# A nanobody against a fimbrial protein

The starting design was a nanobody that met its target, a fimbrial protein from Gammaproteobacteria, with all three CDR loops.

Target: MEAWITGKRVSLWWVCLLAGTLLAPPPVQALNSTTVTVRVMVLGPPCTINNNQIIEVDFGEVITTRLDGSHYWQPINYNLNCAGANSNALRLQIRGEETTFFKGGLQTDRSDLGIIIVSDGKLMPVNNWLNFTYPTEPRIHAVPIKKTSAVLSGGSFSAGATMVVDYQ

Starting nanobody: QVQLVESGGGLVQPGRSLRLSCAASGYTGNPFYMAWYRQAPGKQRELVASILINGYTSYADSVKGRFTISRDNGKNTVYLQMNSLKPEDTAVYYCNVPYQDYWGQGTQVTVSS

The two are predicted to dock like this:
């Protein structure tokens, strides 16, 4: 159960994308909107996650006064191929820096803005394992949330995380 | 097989109060998000109030200070306390949980002299 490892081909992508290669023009501040992008790197020795491609979740333009957990839900779409795994009893984790204002939230590059991960309608705290049985994959959504009293300026926001799949 | 059952609506005079309840059955664990929406005749459904599993709340501007949302995680039940009701609050009120696009029958609230 333990032990696997290997990866001769692991992790091509664990490094590059926080470089902020983005060139999107900033949104116009007079509209009280901004762009939010989350990039998720993958690491899953028993499985291939998303064909080893980075998972991008683009919220597009969001209205900063509506970042209250009820708007802008986006699926985290991924493909999971575990055909070579020794067991279908697996677990999944989103690793990342935790927010200070919402326990279990993913920190963005803005201190007052976080991304909450939800699995099948329930909070999925970052850095915590979620058990599942392949081939039934967890349905995962991301939703941006700001600190309750915060006033966010416009501009692009981003966050990085790593999706990890492992044996239970 | 999640089912949402709203209750507590009725006919009341302006300035009075009502308390709505919504019980979620068939749900294992506690939903991250629970909310109340309303739909007046001929209008689109609008979000009234929401509450997250950690207790954070959000309200539509039209109800701030008058309505209070709360939840009981032991019963998977959300409540809407509606004070100082106005005729423009007249609508069918629905509850919602986040990954189900399911709308039950709702509960009618009518505020009229």
């Amino acid at each position: 159960m333990e032990a696997w490892i290997t990866g001769k081909r692991v992790s091509l992508w664990w490094v590059c994308l926080l470089a902020g290669t983005l060139l999107a023009p900033p949104p116009v501040q007079a509209l009280n909107s901004t762009t939010v992008t989350v990039r998720v790197m993958v690491l899953g020795p028993p499985c291939t996650i998303n064909n080893n491609q980075i998972i991008e979740v683009d919220f597009g333009e969001v209205i900063t006064t509506r970042l209250d957990g009820s708007h802008y839900w986006q699926p985290i779409n991924y493909n999971l191929n575990c055909a070579g795994a020794n067991s279908n009893a697996l677990r999944l984790q989103i690793r990342g820096e935790e927010t200070t204002f919402f326990k279990g939230g993913l920190q963005t590059d803005r201190s007052d803005l976080g991304i909450i991960i939800v699995s099948d309608g329930k909070l999925m705290p970052v850095n915590n394992w979620l058990n599942f049985t392949y081939p039934t994959e967890p349905r995962i959504h991301a939703v941006p949330i700001k600190k309750t009293s915060a006033v966010l300026s416009g501009g692009s926001f981003s966050a990085g995380a790593t999706m990890v799949v492992d044996y239970q | 097989q999640v089912q949402l059952v709203e209750s507590g609506g009725g006919l009341v005079q302006p300035g009075r109060s009502l308390r709505l309840s919504c019980a979620a059955s068939g749900y294992t664990g506690n939903p991250f998000y629970m909310a109340w929406y309303r739909q007046a005749p001929g209008k689109q459904r609008e979000l009234v109030a929401s509450i997250l599993i950690n207790g954070y709340t959000s309200y539509a501007d039209s109800v701030k200070g008058r309505f209070t949302i709360s939840r009981d995680n032991g019963k998977n039940t959300v409540y809407l306390q509606m004070n100082s009701l106005k005729p423009e609050d007249t609508a069918v009120y629905y509850c919602n949980v986040p990954y189900q696009d399911y709308w039950g029958q709702g509960t009618q609230v009518t505020v009229s002299s």

Numbering runs sequentially along each chain, without an antibody scheme. In CDR1, Phe32 lay against a largely hydrophobic target patch including Trp73, Phe102, Ile116 and Val118. CDR2 reached target Asp68, Phe102 and Ile145, while CDR3 rested on target Trp73, Asp120 and Gly121. All structures and binding outcomes here were computed, and none was measured.

## CDR2 and the neighbouring loops

Round 1 combined p.Pro31Phe, p.Tyr56Gln and p.Gln100Pro. Pro31 had grazed target Gly121, Tyr56 had touched target Phe101, Phe102 and Ile145, and Gln100 had lacked a steady partner. Predicted affinity was much higher, making this the best design so far. Phe31 packed against target Gly121, Gln56 hydrogen-bonded to Thr148, and Pro100 met Asp120. Binder Tyr33 and Ser50 also gained hydrogen bonds to target Ser70, suggesting a better overall fit.

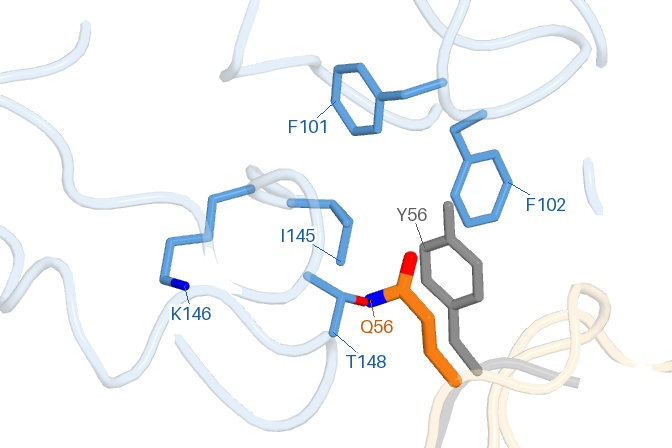
p.Tyr56Gln near target Phe102, Ile145 and Thr148, with the old side chain gray, the new orange and target residues blue. Each close-up shows one of several predicted models, with close polar atoms joined by dashes; only those that persist from model to model count as bonds in the text.

Round 2 tried p.Tyr27Arg and p.Leu52Phe. Tyr27 had contacted target Asp120 and Lys122, and Leu52 target Ile145. The variant was a poorer predicted binder. The pose shifted: Arg27 reached target Thr148, Phe52 met Val118, Lys122 and Leu123, and binder Tyr33 lost contacts. The new side chains may not have fitted the original seating.

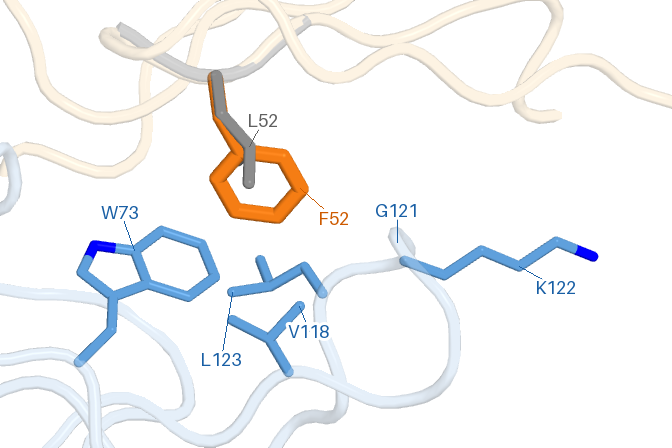
p.Leu52Phe near target Val118, Lys122 and Leu123, with the old binder overlaid on the new pose.

Round 3 introduced p.Ile53Leu, p.Asn54Leu and p.Ser58His. Ile53 and Asn54 had touched target Phe102, and Ser58 had hydrogen-bonded to target Asp68. Predicted affinity fell sharply. Leu54 kept its contact, but Leu53 and His58 found no steady partners. A small hydroxyl probably suited the target carboxylate better than a ring.

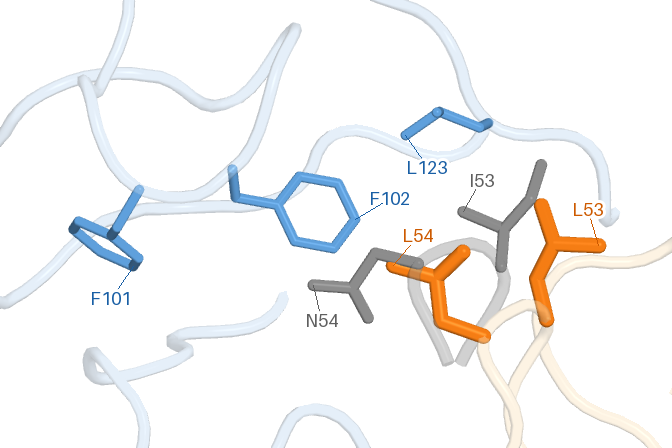
p.Asn54Leu and p.Ile53Leu near target Phe101, Phe102 and Leu123.

In round 4, p.Leu52Arg, p.Gln56Ile and p.Ser58Tyr replaced the partners of target Ile145, Thr148 and Asp68, respectively. This was a far poorer predicted binder. It could not be placed reliably, though putting charge on a hydrophobic surface while removing hydrogen-bonding groups was plausibly costly.

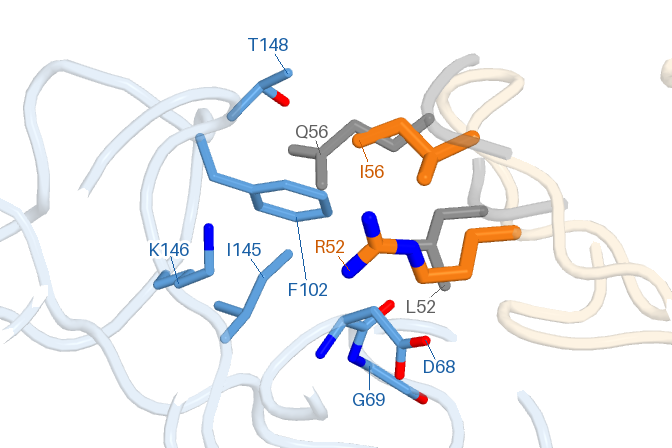
p.Leu52Arg and p.Gln56Ile near target Phe102, Ile145 and Thr148.

## Around target Trp73 and Phe102

Round 5 brought p.Tyr33Val, p.Pro100Lys and p.Tyr102Thr. Tyr33 had covered target Gly69, Ser70 and Trp73, while Pro100 and Tyr102 had contacted target Asp120. Predicted affinity was essentially unchanged, and the round 1 design stayed. The new residues made little contact, but binder Leu52 gained target Phe102 and binder Gln56 bonded to the target's Lys146 backbone, perhaps compensating.

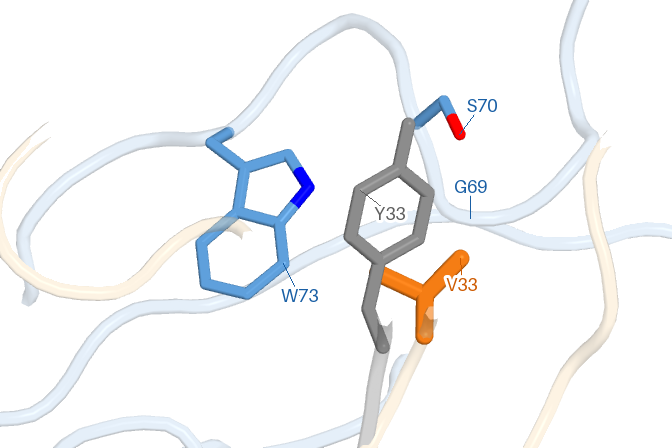
p.Tyr33Val beside target Gly69, Ser70 and Trp73.

Round 6 tested p.Tyr27Asp, p.Phe31Ser and p.Tyr99His. Tyr27 had touched target Asp120 and Lys122, and Phe31 target Gly121. Tyr99 had packed against target Trp73 and His141, with a backbone-to-backbone hydrogen bond to Gly121. The result was a comparable predicted binder and was not kept. His99 preserved those contacts, and Asp27 formed a salt bridge with target Lys122, possibly offsetting the packing that Ser31 gave up.

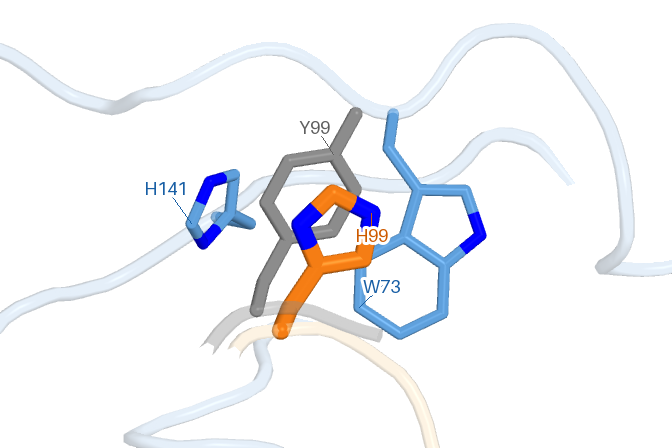
p.Tyr99His beside target Trp73 and His141.

Round 7 made p.Leu52Glu, p.Ile53Glu and p.Pro100Ala, at residues that had touched target Ile145, Phe102 and Asp120, respectively. Predicted affinity was much lower. No dependable pose emerged; carboxylates are costly to strip of water and probably suited the hydrophobic surface poorly.

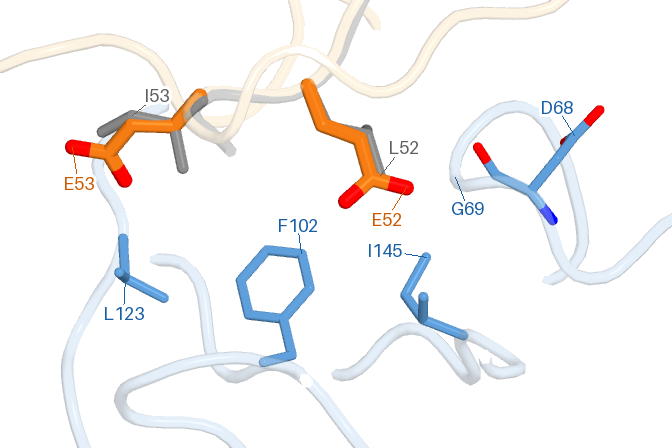
p.Leu52Glu and p.Ile53Glu near target Phe102 and Ile145, overlaid on the earlier pose.

Round 8 joined p.Phe32Trp, p.Tyr99Phe and p.Pro100Met. Phe32 had occupied the hydrophobic patch, Tyr99 had contacted target Trp73, Gly121 and His141, and Pro100 target Asp120. A much poorer predicted binder resulted. Trp32 stayed on the patch, but Phe99 lost the backbone bond to target Gly121 and Met100 had no steady contact. The larger ring may have disturbed the neighbouring loops.

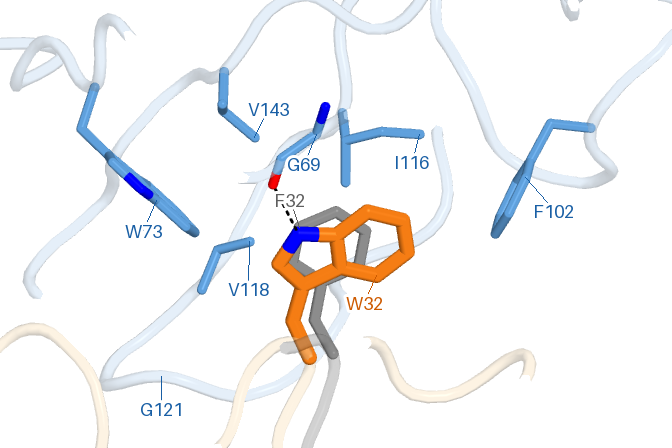
p.Phe32Trp among target Trp73, Phe102, Ile116 and Val118.

Round 9 applied p.Asn30Asp, p.Phe32Gln and p.Ser58Val. Asn30 had brushed target Gly121 and Lys122, Phe32 had covered the patch, and Ser58 had bonded to target Asp68. Predicted affinity dropped steeply. The placement was too uncertain to read contacts from, but losing the aromatic ring and the hydroxyl could each have contributed.

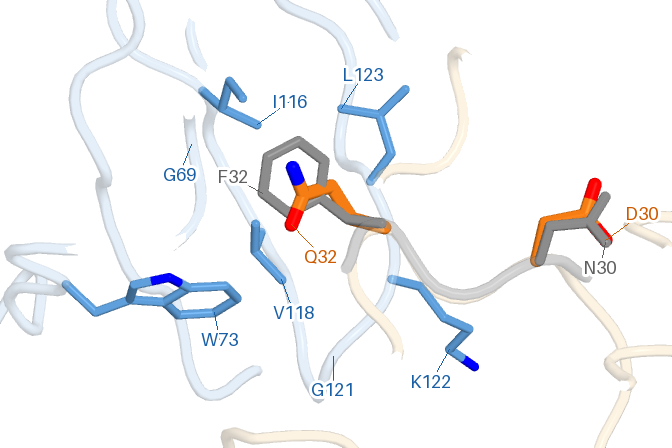
p.Phe32Gln and p.Asn30Asp near target Trp73, Val118 and Lys122.

## Target Thr148 and the Asp120–Gly121 loop

In round 10, p.Phe31Pro, p.Gln56Tyr and p.Pro100Val changed the partners of target Gly121, Thr148 and Asp120, respectively. The variant was a far poorer predicted binder. Tyr56 packed against target Ile145, Pro31 and Val100 made little contact, and the hydrogen bonds to target Ser70 vanished. This largely undid round 1, without showing which position mattered most.

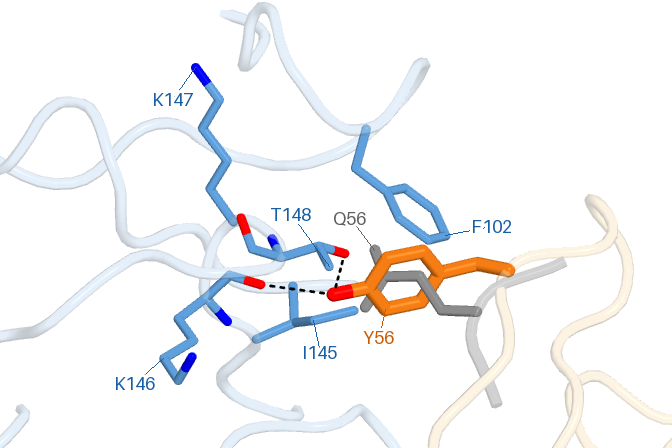
p.Gln56Tyr near target Ile145, Lys146 and Thr148.

Round 11 paired p.Tyr99Lys with p.Asp101Glu. Tyr99 had touched target Trp73, Gly121 and His141, whereas Asp101 had no steady partner. Predicted affinity was higher, and this became the best design so far. Lys99 kept the same contacts and Glu101 added none. Binder Leu52 gained target Phe102 and binder Gln56 the target's Lys146 backbone, but both had also done so in round 5, so contacts did not explain the gain.

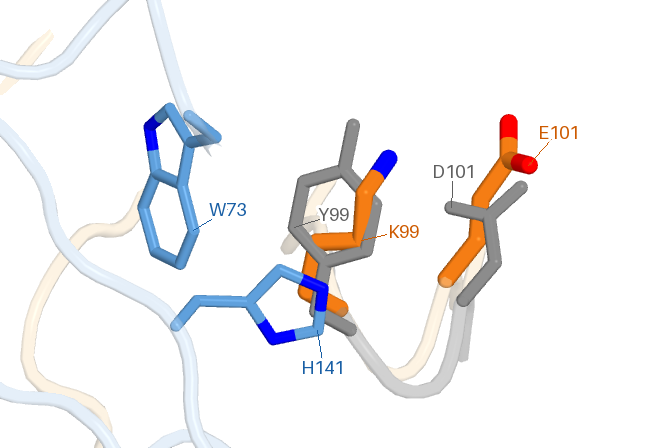
p.Tyr99Lys and p.Asp101Glu, with target Trp73 and His141.

Round 12 tried p.Lys99Tyr and p.Pro100Glu. Lys99 had contacted target Trp73, Gly121 and His141, and Pro100 target Asp120. Predicted affinity was far lower. Tyr99 retained only target His141, and Glu100 formed a salt bridge with target Arg139 but sat close to Asp120. Since tyrosine had served earlier, repulsion between the acids was a likely contributor.

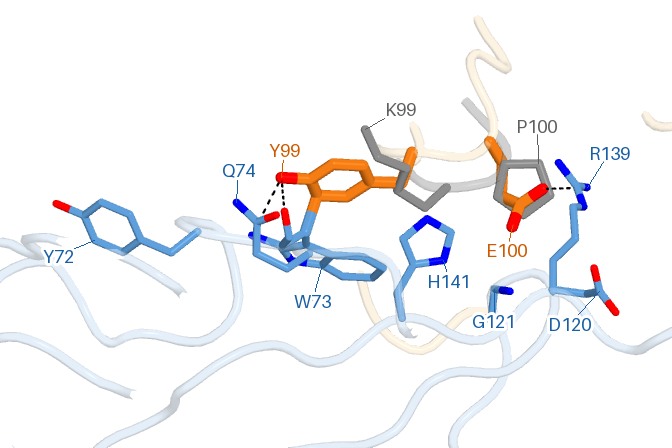
p.Lys99Tyr and p.Pro100Glu near target Asp120, Arg139 and His141.

## Either side of target Trp73

Round 13 combined p.Tyr27Thr, p.Phe31Lys and p.Leu52Ala. Tyr27 and Phe31 had lain along the target's Asp120–Lys122 stretch, and Leu52 against target Phe102 and Ile145. This gave a much poorer predicted binder, without a trustworthy pose. Positions 27 and 31 had tolerated other changes, casting suspicion on alanine's small hydrophobic surface.

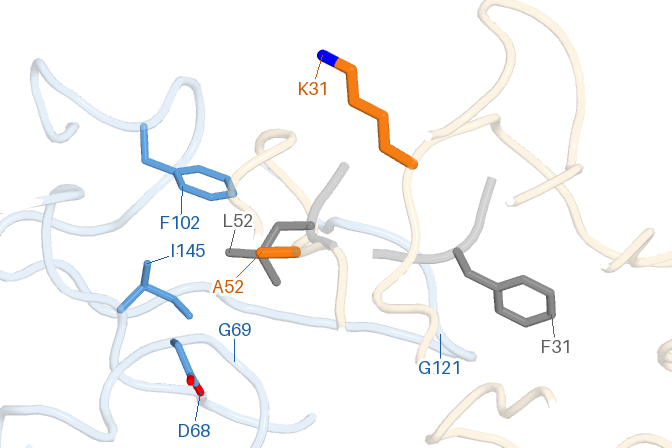
p.Leu52Ala and p.Phe31Lys near target Phe102, Gly121 and Ile145, overlaid on the earlier pose.

Round 14 introduced p.Tyr33Met and p.Ser58His. Tyr33 had touched target Gly69, Ser70 and Trp73, and Ser58 had bonded to target Asp68. Predicted affinity was markedly lower. Met33 kept only packing against target Gly69 and Ser70, and His58 scarcely reached Asp68. Because Val33 had been tolerated, losing the serine seemed the likelier cause.

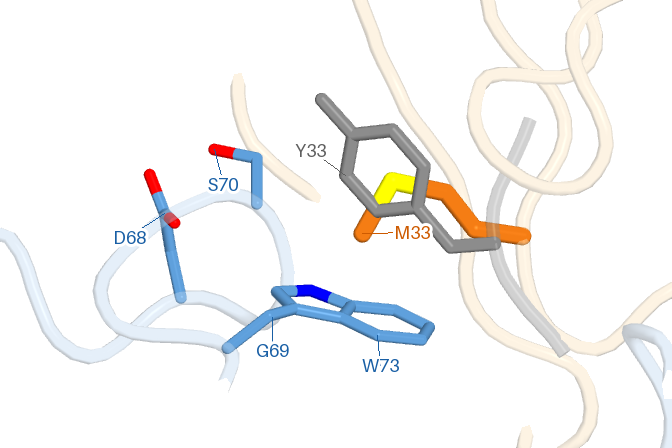
p.Tyr33Met beside target Gly69, Ser70 and Trp73.

Round 15 made p.Tyr27Phe, p.Pro98Arg and p.Lys99Asp. Tyr27 had contacted target Asp120 and Lys122, Pro98 target Trp73, and Lys99 target Trp73, Gly121 and His141. The variant was a better predicted binder and was kept. Phe27 packed against target Gly121 and Lys122. Arg98 lay on target Trp73 and hydrogen-bonded to the Ser70 backbone. Asp99 bonded to target His141 and the backbone of Asp120 and Gly121. This richer polar network plausibly helped, though no substitution was tested alone.

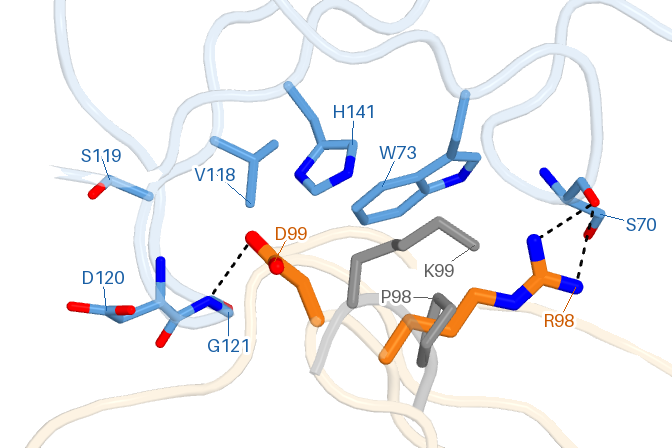
p.Lys99Asp and p.Pro98Arg near target Ser70, Trp73, Asp120, Gly121 and His141.

## What the target wants

The best design overall carried the substitutions of rounds 1, 11 and 15, with Asp replacing Lys at position 99. Its interface was confidently modelled, and its predicted affinity was far higher than at the start.

Final nanobody: QVQLVESGGGLVQPGRSLRLSCAASGFTGNFFYMAWYRQAPGKQRELVASILINGQTSYADSVKGRFTISRDNGKNTVYLQMNSLKPEDTAVYYCNVRDPEYWGQGTQVTVSS

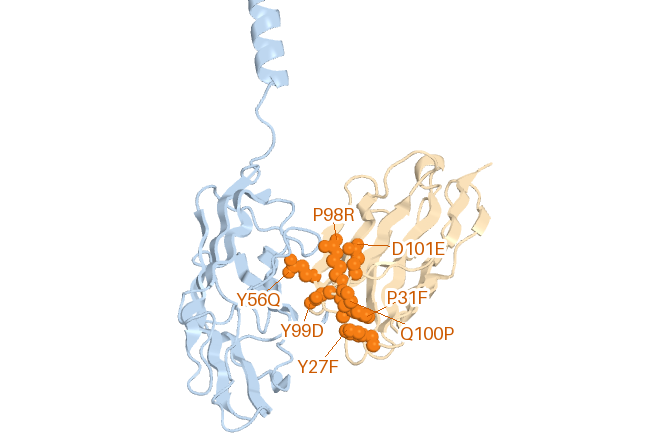
The final complex, with the target pale blue, the binder pale orange and side chains differing from the start as orange spheres.

With substitutions always tested in groups, the lessons remain inferences. The predictions favored a hydrophobic core: binder Phe32 on the target's Trp73–Val118 patch, and aliphatic Leu52 and Ile53 against target Phe102. Around it they favored polar partners: small Ser58 for target Asp68, Gln56 near Lys146 and Thr148, Tyr33, Ser50 and Arg98 for Ser70, and Asp99 for His141 and the Gly121 backbone. Binder positions 27, 31 and 99 accepted varied side chains. The predictions disfavored charge at binder positions 52 and 53, resizing 32 or 52, replacing Ser58, and an acid at 100 beside target Asp120.